# Design review: a nanobody against the ribonuclease P protein component

The starting design is a 115-residue nanobody (VHH) modelled against the ribonuclease P protein component from Leptotrichiaceae. All structures and outcomes here are computed predictions, and none has been confirmed by experiment.

Target sequence: MEKLRKSKEFNRVYNKGKKLSGKYILIFEYNAKSQRLGFVASKKTGNSVYRSRAKRLLREAARLNIDLFRLDKEYVLVAKSIFKDKMKEIKYQDIEQDLKNIFKRKKNI

Starting design: QLQLVESGGGLVQAGGSMRLSCAASRNVDLSYMGWHRQAPGKQRELVAKIVDGKINYADSVKGRFTISRDNTKNTVYLQMNSLKVEDTAVYYCAAITSDDLRGYWGQGTQVTVSS

Backbone model:
């Protein structure tokens, strides 16, 4: 069972951060001195193999699209429970597009 | 862990030129290298960046500033030409390490453009 006790620096992002939601990804963001990214998959996303794959997909999408993220914010990217039901069907491209869509909607505010 | 050291700032007259340098303390892969600036009472803003070899400039500096990098020295430069009083700011180097996606800032260097 995943505990809520992340490092203290990510607790602030969870508790006080702005929430941005996509189909596969939930993003918490909070103003910070320097960029840091955290990647989370709870037991709602499946067993340890499923959680590891989910985190790897989120990390790779973020790495290849680092320009979407601001240098003055910290982020936590959370794999949503849809991963449990759809793990074998989810491709990298689905996650990348979801990430891009989330940041597009933020710009239109 | 990673230190970014800026150099090259100082006082210059309007219309003049100045070159800033930023050296990374370790030879590591950087997915982001860039320059930001903060004028008194204003928010820090992007000036120029290199992301995976792609270069972008803020509209206010296009045609006047040029960002470049020396891959052999893990160093990024900002050539600033046709300087204006409104370019006066503290200029910060920024980088993101590829392996852990962490952002780092330099301590900043003051650029002052006098009329």
């Amino acid at each position: 069972m995943e505990k809520l006790r992340k490092s203290k620096e990510f607790n602030r992002v969870y508790n006080k951060g702005k929430k941005l939601s996509g189909k596969y990804i939930l993003i918490f963001e909070y103003n910070a001195k320097s960029q840091r990214l955290g990647f989370v998959a709870s037991k709602k996303t499946g067993n340890s193999v499923y959680r590891s794959r989910a985190k790897r997909l989120l990390r790779e999408a973020a790495r290849l699209n680092i320009d979407l993220f601001r240098l003055d914010k910290e982020y936590v990217l959370v794999a949503k429970s849809i991963f449990k039901d759809k793990m074998k069907e989810i491709k990298y491209q689905d996650i990348e597009q979801d990430l891009k869509n989330i940041f597009k909607r933020k710009k239109n505010i | 862990q990673l230190q970014l050291v800026e150099s090259g700032g100082g006082l210059v007259q309007a219309g003049g030129s100045m070159r800033l340098s930023c050296a990374a303390s370790r030879n590591v892969d950087l997915s982001y290298m860039g320059w930001h600036r903060q004028a008194p009472g204003k928010q820090r803003e992007l000036v120029a960046k290199i992301v995976d070899g792609k270069i972008n400039y803020a509209d206010s500096v296009k045609g006047r500033f040029t960002i470049s990098r020396d891959n052999t020295k893990n160093t990024v430069y900002l050539q600033m030409n046709s300087l204006k009083v409104e370019d006066t700011a503290v200029y910060y180097c920024a980088a993101i390490t590829s392996d852990d996606l962490r952002g780092y800032w330099g301590q900043g260097t003051q650029v002052t453009v006098s009329s």

Residues are numbered sequentially along each chain, not by an antibody scheme.

The nanobody sits across a helix, a strand and neighbouring loops of the target. In CDR3, Leu101 rests on the target's helical Ala62 and Arg63, Ile96 lies against its Ile66 and Leu71, and Gly103 pairs backbone to backbone with its Gln35. Binder Arg102 is close to the similarly charged target Arg36.

From CDR2, Lys49 and Val51 meet target Asp67, with Lys49 forming a salt bridge. Tyr32 of CDR1 and the framework's His36 and Trp105 gather around target Leu71. Trp105 also touches target Ser34 and hydrogen bonds to the backbone of target Lys33.

Each mutant is made from, and compared with, the reference: the best design so far, initially the starting one.

## CDR3 and CDR2 along the target helix

I96T+R102E ranks worse than the reference. It shrinks the side chain lying on target Ile66 and Leu71 and reverses the charge beside target Arg36. The reversal looks favourable on paper, but the mutant has no reliable pose in which to check either mutation.

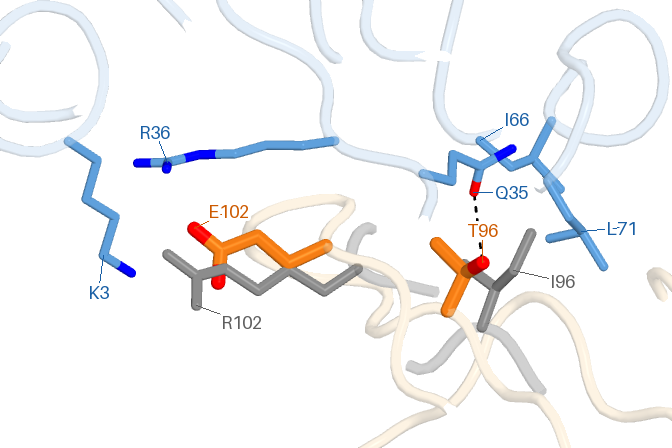
I96T+R102E beside target Gln35, Arg36, Ile66 and Leu71, with old side chains in gray, new ones in orange and target residues in blue. Each close-up shows one of several predicted models, with close polar atoms joined by dashes; only those that persist from model to model count as bonds in the text.

With I96L+L101M, the modelled interface deteriorates. Both mutations keep hydrophobic character while reshaping the side chains that meet target Ile66 and Leu71 (position 96) and Ala62 and Arg63 (position 101). The new contacts are uncertain, though the result suggests that hydrophobicity alone is not enough.

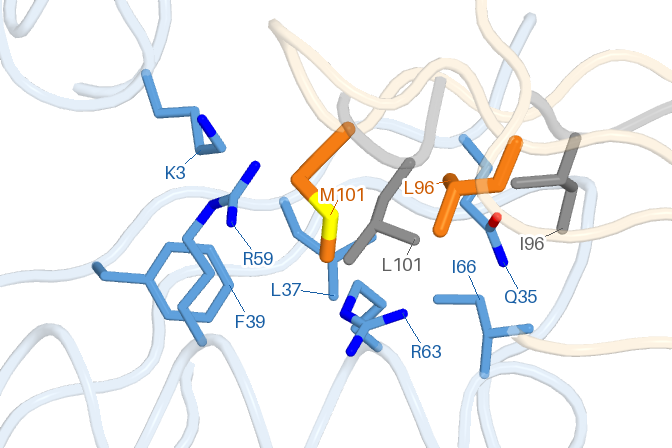
I96L+L101M with target residues including Gln35, Leu37, Phe39, Arg63 and Ile66.

S31G+I96N is expected to hurt. Binder Ser31 only grazes target Ile66, whereas Ile96 sits against it. Glycine could loosen CDR1, and asparagine puts an amide by a hydrophobic patch, but the complex is too uncertain to confirm either explanation.

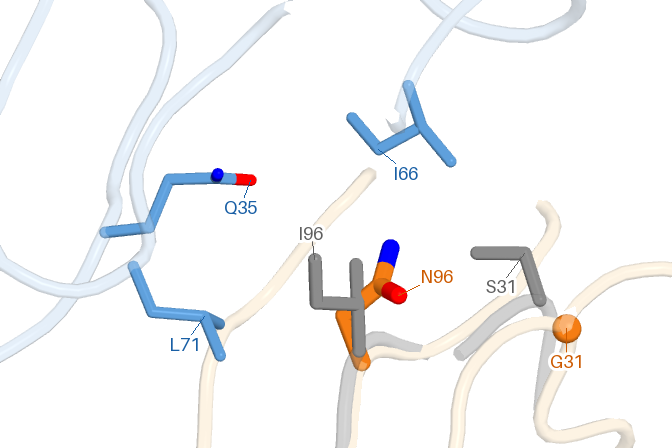
S31G+I96N laid onto the reference pose, near target Gln35, Ile66 and Leu71.

K49Y+D100R ranks far worse and cannot be placed with confidence. Tyrosine cannot keep the salt bridge from Lys49 to target Asp67, and position 100, which brushes target Arg59, turns from negative to positive. Either electrostatic change could contribute.

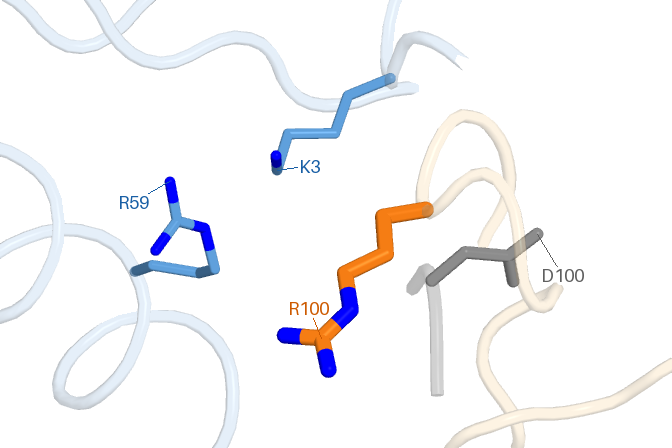
The D100R mutation with target Lys3 and Arg59.

The modelled interface deteriorates sharply with V51K+L101I. A long, charged lysine replaces the valine on target Asp67, and a β-branched isoleucine replaces the leucine on target Ala62 and Arg63. Without a dependable pose, the cause stays open.

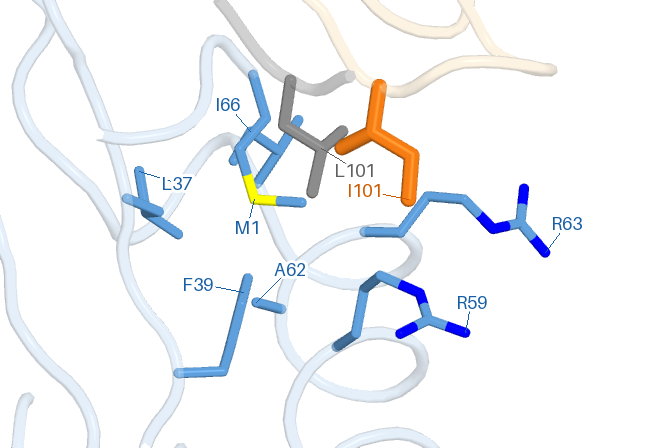
The L101I mutation among target Leu37, Phe39, Arg59, Ala62, Arg63 and Ile66.

I96T+L101F ranks better, and both mutations enter the reference. Where leucine reaches target Ala62 and Arg63, Phe101 also meets Leu37, Phe39, Arg59 and Ile66, and its backbone hydrogen bonds to that of Leu37. The ring appears to fill a pocket between helix and strand.

Thr96 gives up target Leu71, keeps Ile66 and gains a hydrogen bond to Gln35, while binder Val51 now touches Ile66 too. The two mutations are not separated here, and I96T also appears in the poorer I96T+R102E, so the gain belongs to the pair.

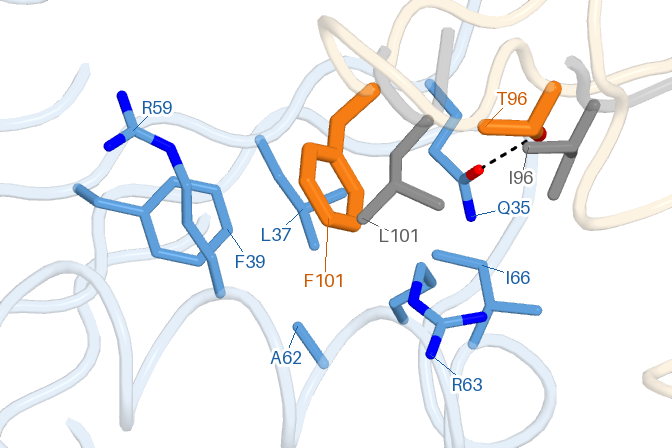
I96T+L101F with target Gln35, Leu37, Phe39, Arg59, Ala62, Arg63 and Ile66.

## The pocket between helix and strand

F101Y is expected to hurt badly, and no trustworthy pose remains. The only difference is a hydroxyl on the ring that lies against target Leu37 and Phe39. The pocket probably lacks either the room or a hydrogen-bond partner for that polar tip.

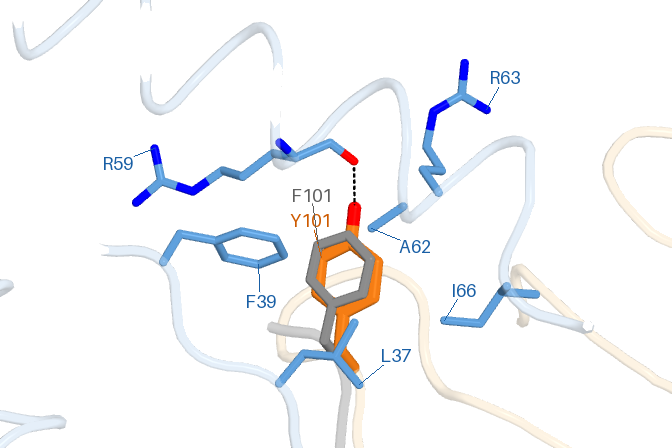
F101Y among target Leu37, Phe39, Arg59, Ala62, Arg63 and Ile66.

N56T+F101L ranks worse. Leu101 keeps the backbone bond to target Leu37 and still touches Leu37, Phe39 and Arg63, but loses Arg59, Ala62 and Ile66. Binder Val51 also leaves Ile66, and position 56 loses its faint contact with target Asp67. An underfilled pocket is the likeliest reason, although N56T may contribute.

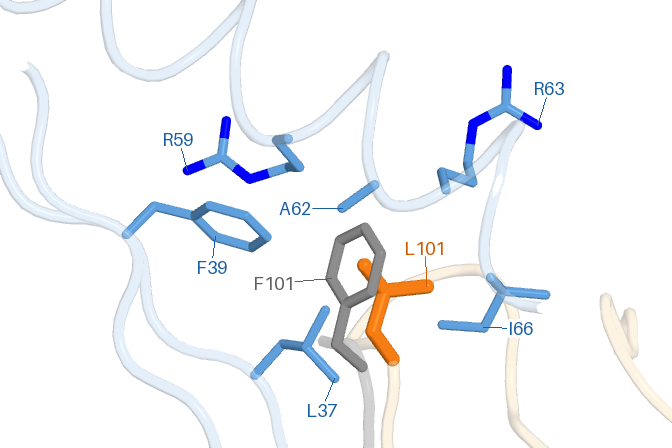
The F101L mutation with target Leu37, Phe39, Arg59, Ala62, Arg63 and Ile66.

## CDR1 and CDR3 around target Arg63, Ile66 and Leu71

L30F+S31P improves the modelled interface and is carried forward. Pro31 settles onto target Arg63 and Ile66, which serine only skims. Binder Asp29 gains a salt bridge to Arg63 and binder Ser98 comes to rest on it, while Val51 loses target Ile66 and Trp105 loses its bond to target Lys33.

Position 30 has no stable target contact before or after. Proline plausibly offers a rigid, nonpolar surface to the helix, but Phe30 could also be shaping the loop.

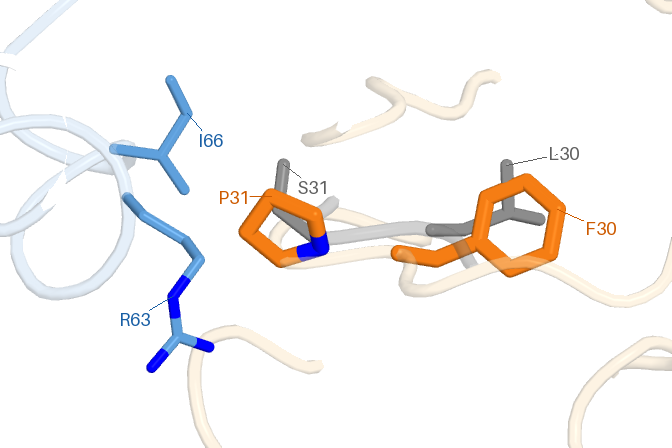
L30F+S31P beside target Arg63 and Ile66.

A94D+F101W ranks far worse, with no reliable placement on the target. Tryptophan may be too large for the pocket that Phe101 occupies, and aspartate puts a charge where Ala94 lightly touches the hydrophobic target Leu71. Either could be enough.

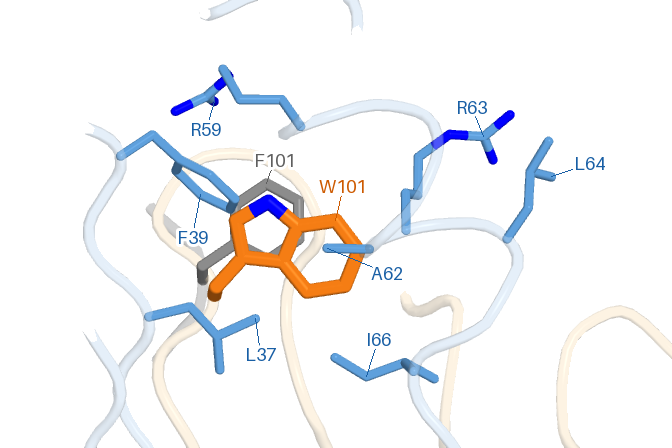
The F101W mutation laid onto the reference pose, with target residues including Leu37, Phe39, Arg59 and Arg63.

Y32L+D99T is expected to hurt considerably. Leu32 still meets target Leu71, and position 99 has no persistent contact in either design. Elsewhere, binder His36 loses Leu71 and Phe101 loses target Ile66, although Trp105 regains its bond to target Lys33. The aromatic ring at 32 may support the surrounding packing, or Asp99 may help hold CDR3 in shape.

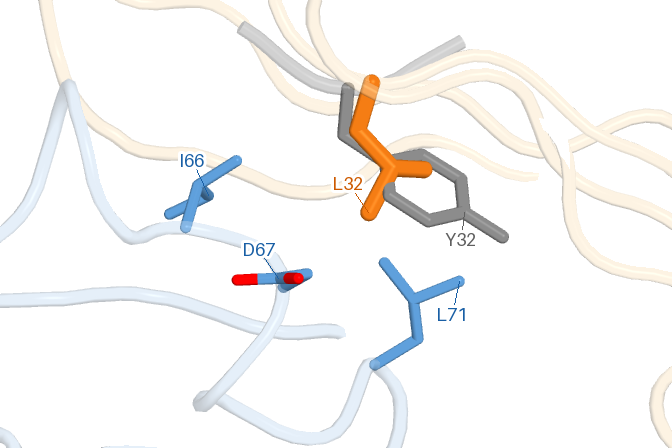
The Y32L mutation near target Ile66, Asp67 and Leu71.

S98A leaves the ranking essentially unchanged, and the reference keeps serine. Contact with target Arg63 fades to a light touch, which suggests that neither this contact nor the serine hydroxyl matters much.

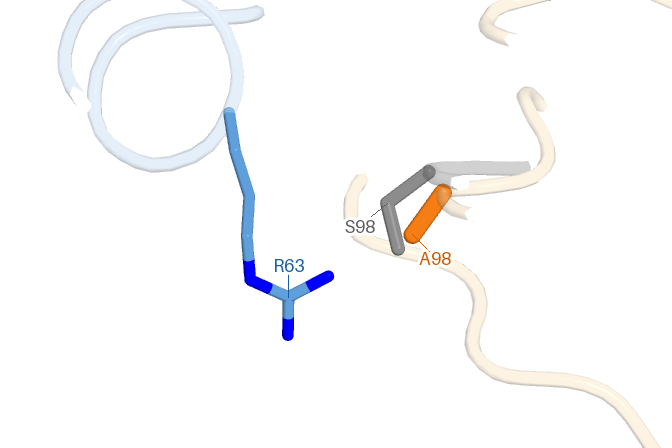
S98A next to target Arg63.

## CDR2 at the helix, CDR3 at the strand

D52N is expected to help, and it joins the reference. Aspartate only grazes target Leu64, whereas Asn52 hydrogen bonds to the backbone of target Arg63. An amide can donate a hydrogen bond to a backbone carbonyl and a carboxylate cannot, which probably explains the gain. It comes despite the loss of the salt bridge from binder Asp29 to Arg63.

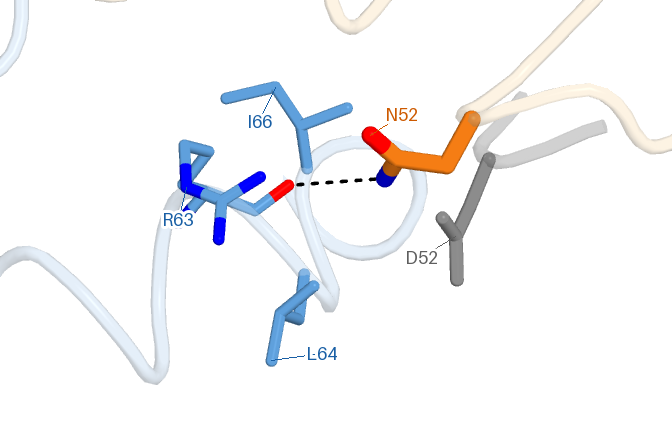
D52N with target Arg63, Leu64 and Ile66.

V51I+N52D ranks worse. Ile51 adds target Ile66 to its contact with Asp67, and the Asp29 salt bridge returns. However, position 52 loses its bond to the target backbone, and binder Thr96 leaves Ile66. Since reverting Asn52 is itself unfavourable, the effect of isoleucine is unresolved.

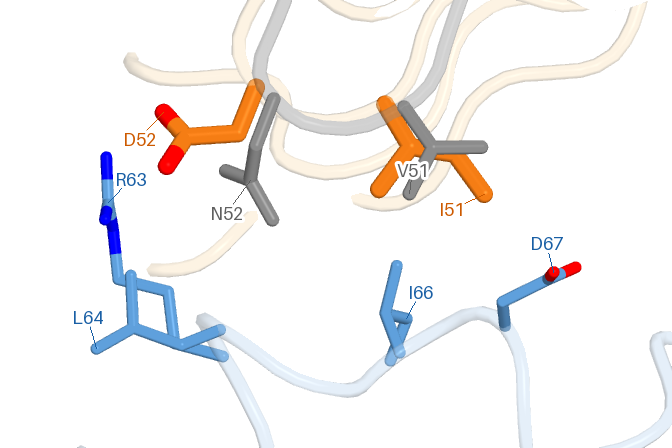
V51I+N52D beside target Arg63, Leu64, Ile66 and Asp67.

Under N52D+R102K, the modelled interface deteriorates. Lysine, like arginine, lies against target Arg36 and keeps a positive charge beside it. The visible change is again the exchange of the Asn52 hydrogen bond for the Asp29 salt bridge, making the reversion the likelier cause.

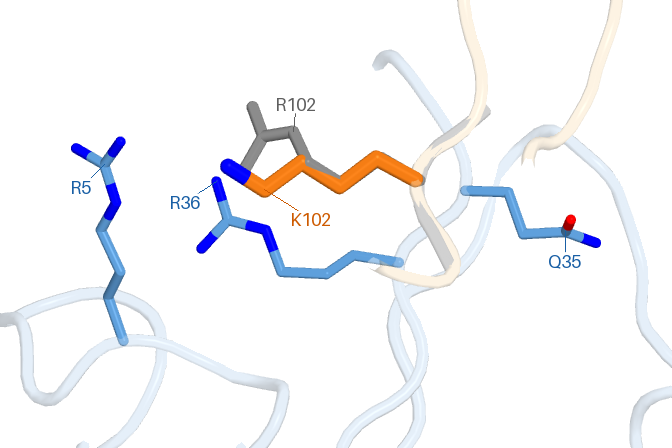
The R102K mutation with target Arg5, Gln35 and Arg36.

N52D+T96V is expected to hurt. Here Asp52 forms its own salt bridge with target Arg63 in place of the bond to its backbone. Val96 touches target Gln35 and Ile66 but lacks the hydroxyl that bonds to Gln35. The new charge pair apparently does not make up for the lost hydrogen bonding.

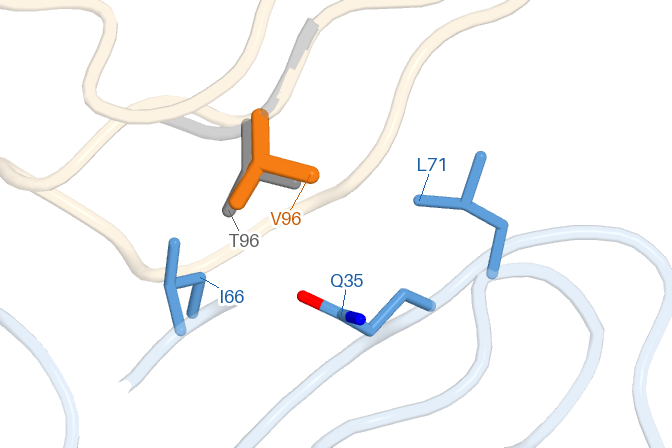
The T96V mutation near target Gln35, Ile66 and Leu71.

## The Leu71 patch and the CDR3 loop

Y32W+D100N ranks about level with the reference and is not kept. Trp32 retains target Leu71, adds Ile66 and hydrogen bonds to Asp67, while binder His36 loses Leu71. Position 100 only brushes target Leu37 either way. A larger aromatic seems tolerated at 32, with gains and losses perhaps cancelling.

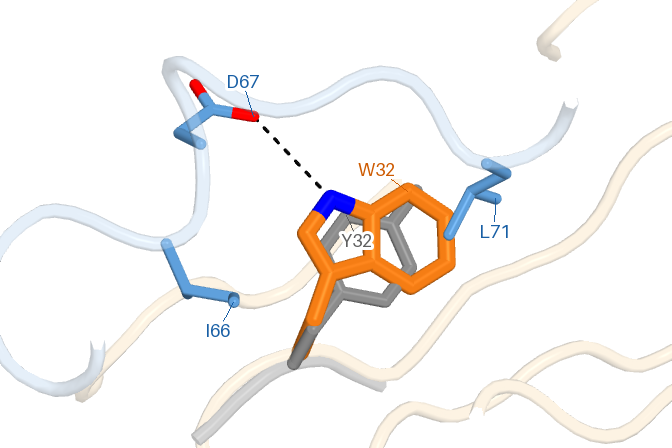
The Y32W mutation with target Ile66, Asp67 and Leu71.

The modelled interface deteriorates greatly with F101L+G103P, and the pose becomes uncertain. Leucine offers the pocket less bulk than phenylalanine. Proline has no backbone NH and restricts the chain, so it may also disrupt the pairing that Gly103 makes with target Gln35.

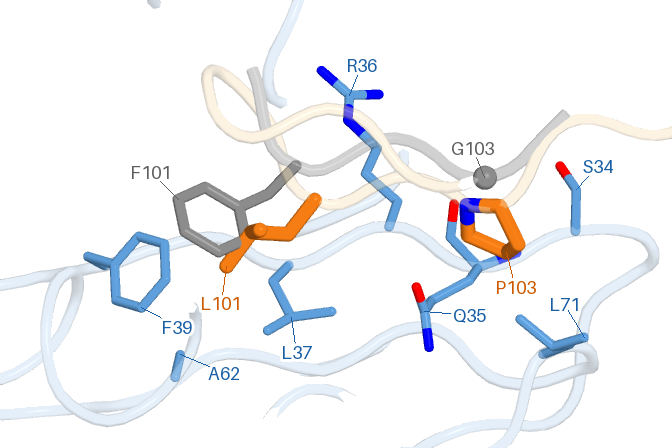
F101L+G103P laid onto the reference pose, with target residues including Gln35, Arg36, Leu37 and Phe39.

S98D+F101I ranks far worse. Aspartate might in principle pair with target Arg63, which Ser98 touches, but there is no dependable pose to show it. Loss of the Phe101 ring is a plausible cause given the other replacements there, though S98D is not tested alone.

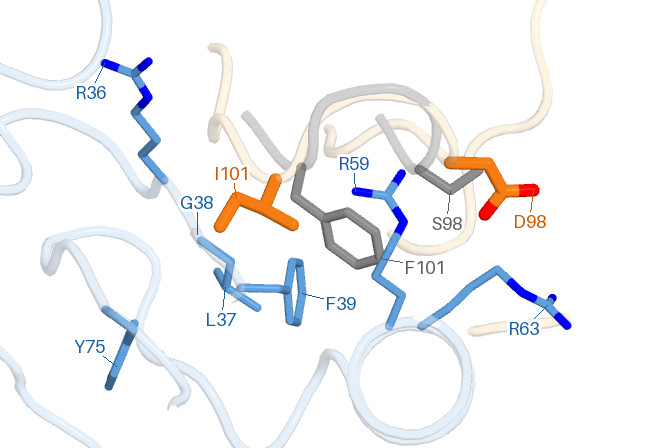
S98D+F101I laid onto the reference pose, with target residues including Leu37, Phe39, Arg59 and Arg63.

## The interface as a whole

The best design is L30F+S31P+D52N+I96T+L101F. It ranks far better than the start, and its interface is predicted with confidence.

Final design: QLQLVESGGGLVQAGGSMRLSCAASRNVDFPYMGWHRQAPGKQRELVAKIVNGKINYADSVKGRFTISRDNTKNTVYLQMNSLKVEDTAVYYCAATTSDDFRGYWGQGTQVTVSS

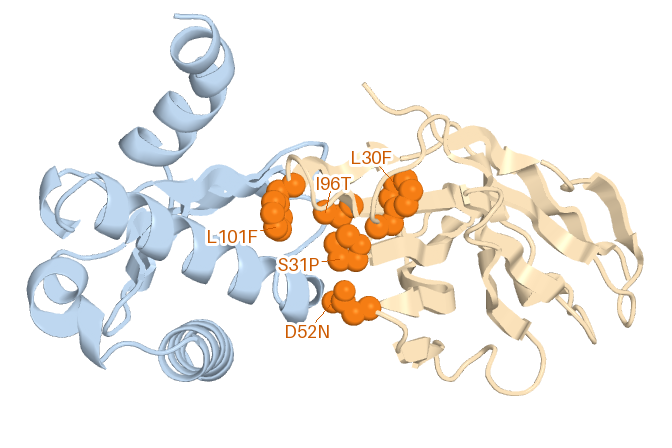
The final complex, with the target in pale blue, the binder in pale orange and the side chains that differ from the start as orange spheres.

The predictions favour phenylalanine at binder position 101, between the target's strand residues Leu37 and Phe39 and its helix from Arg59 to Ile66. Along that helix they favour asparagine at 52, bonding to the Arg63 backbone, and proline at 31, tested only together with Phe30. Threonine at 96 suits a mixed site, offering a hydroxyl to target Gln35 and a nonpolar surface to Ile66.

Around these positions, the favoured design keeps an aromatic at 32, with His36 and Trp105, on target Leu71, and Val51 on target Asp67. The CDR3 backbone bonds to the target through Asp99 (to Arg59), Phe101 (to Leu37) and Gly103 (to Gln35). Position 98 accepts serine or alanine.

The clearest things to avoid are tyrosine at 101 and aspartate at 52, each isolated by a single mutation. Paired mutants also caution against tryptophan or aliphatic side chains at 101, proline at 103, aspartate at 94, and the combinations Y32L+D99T and K49Y+D100R. Although the site is rich in arginine, the predictions favour a well-fitted ring and hydrogen bonds to the target backbone over salt bridges to Arg63.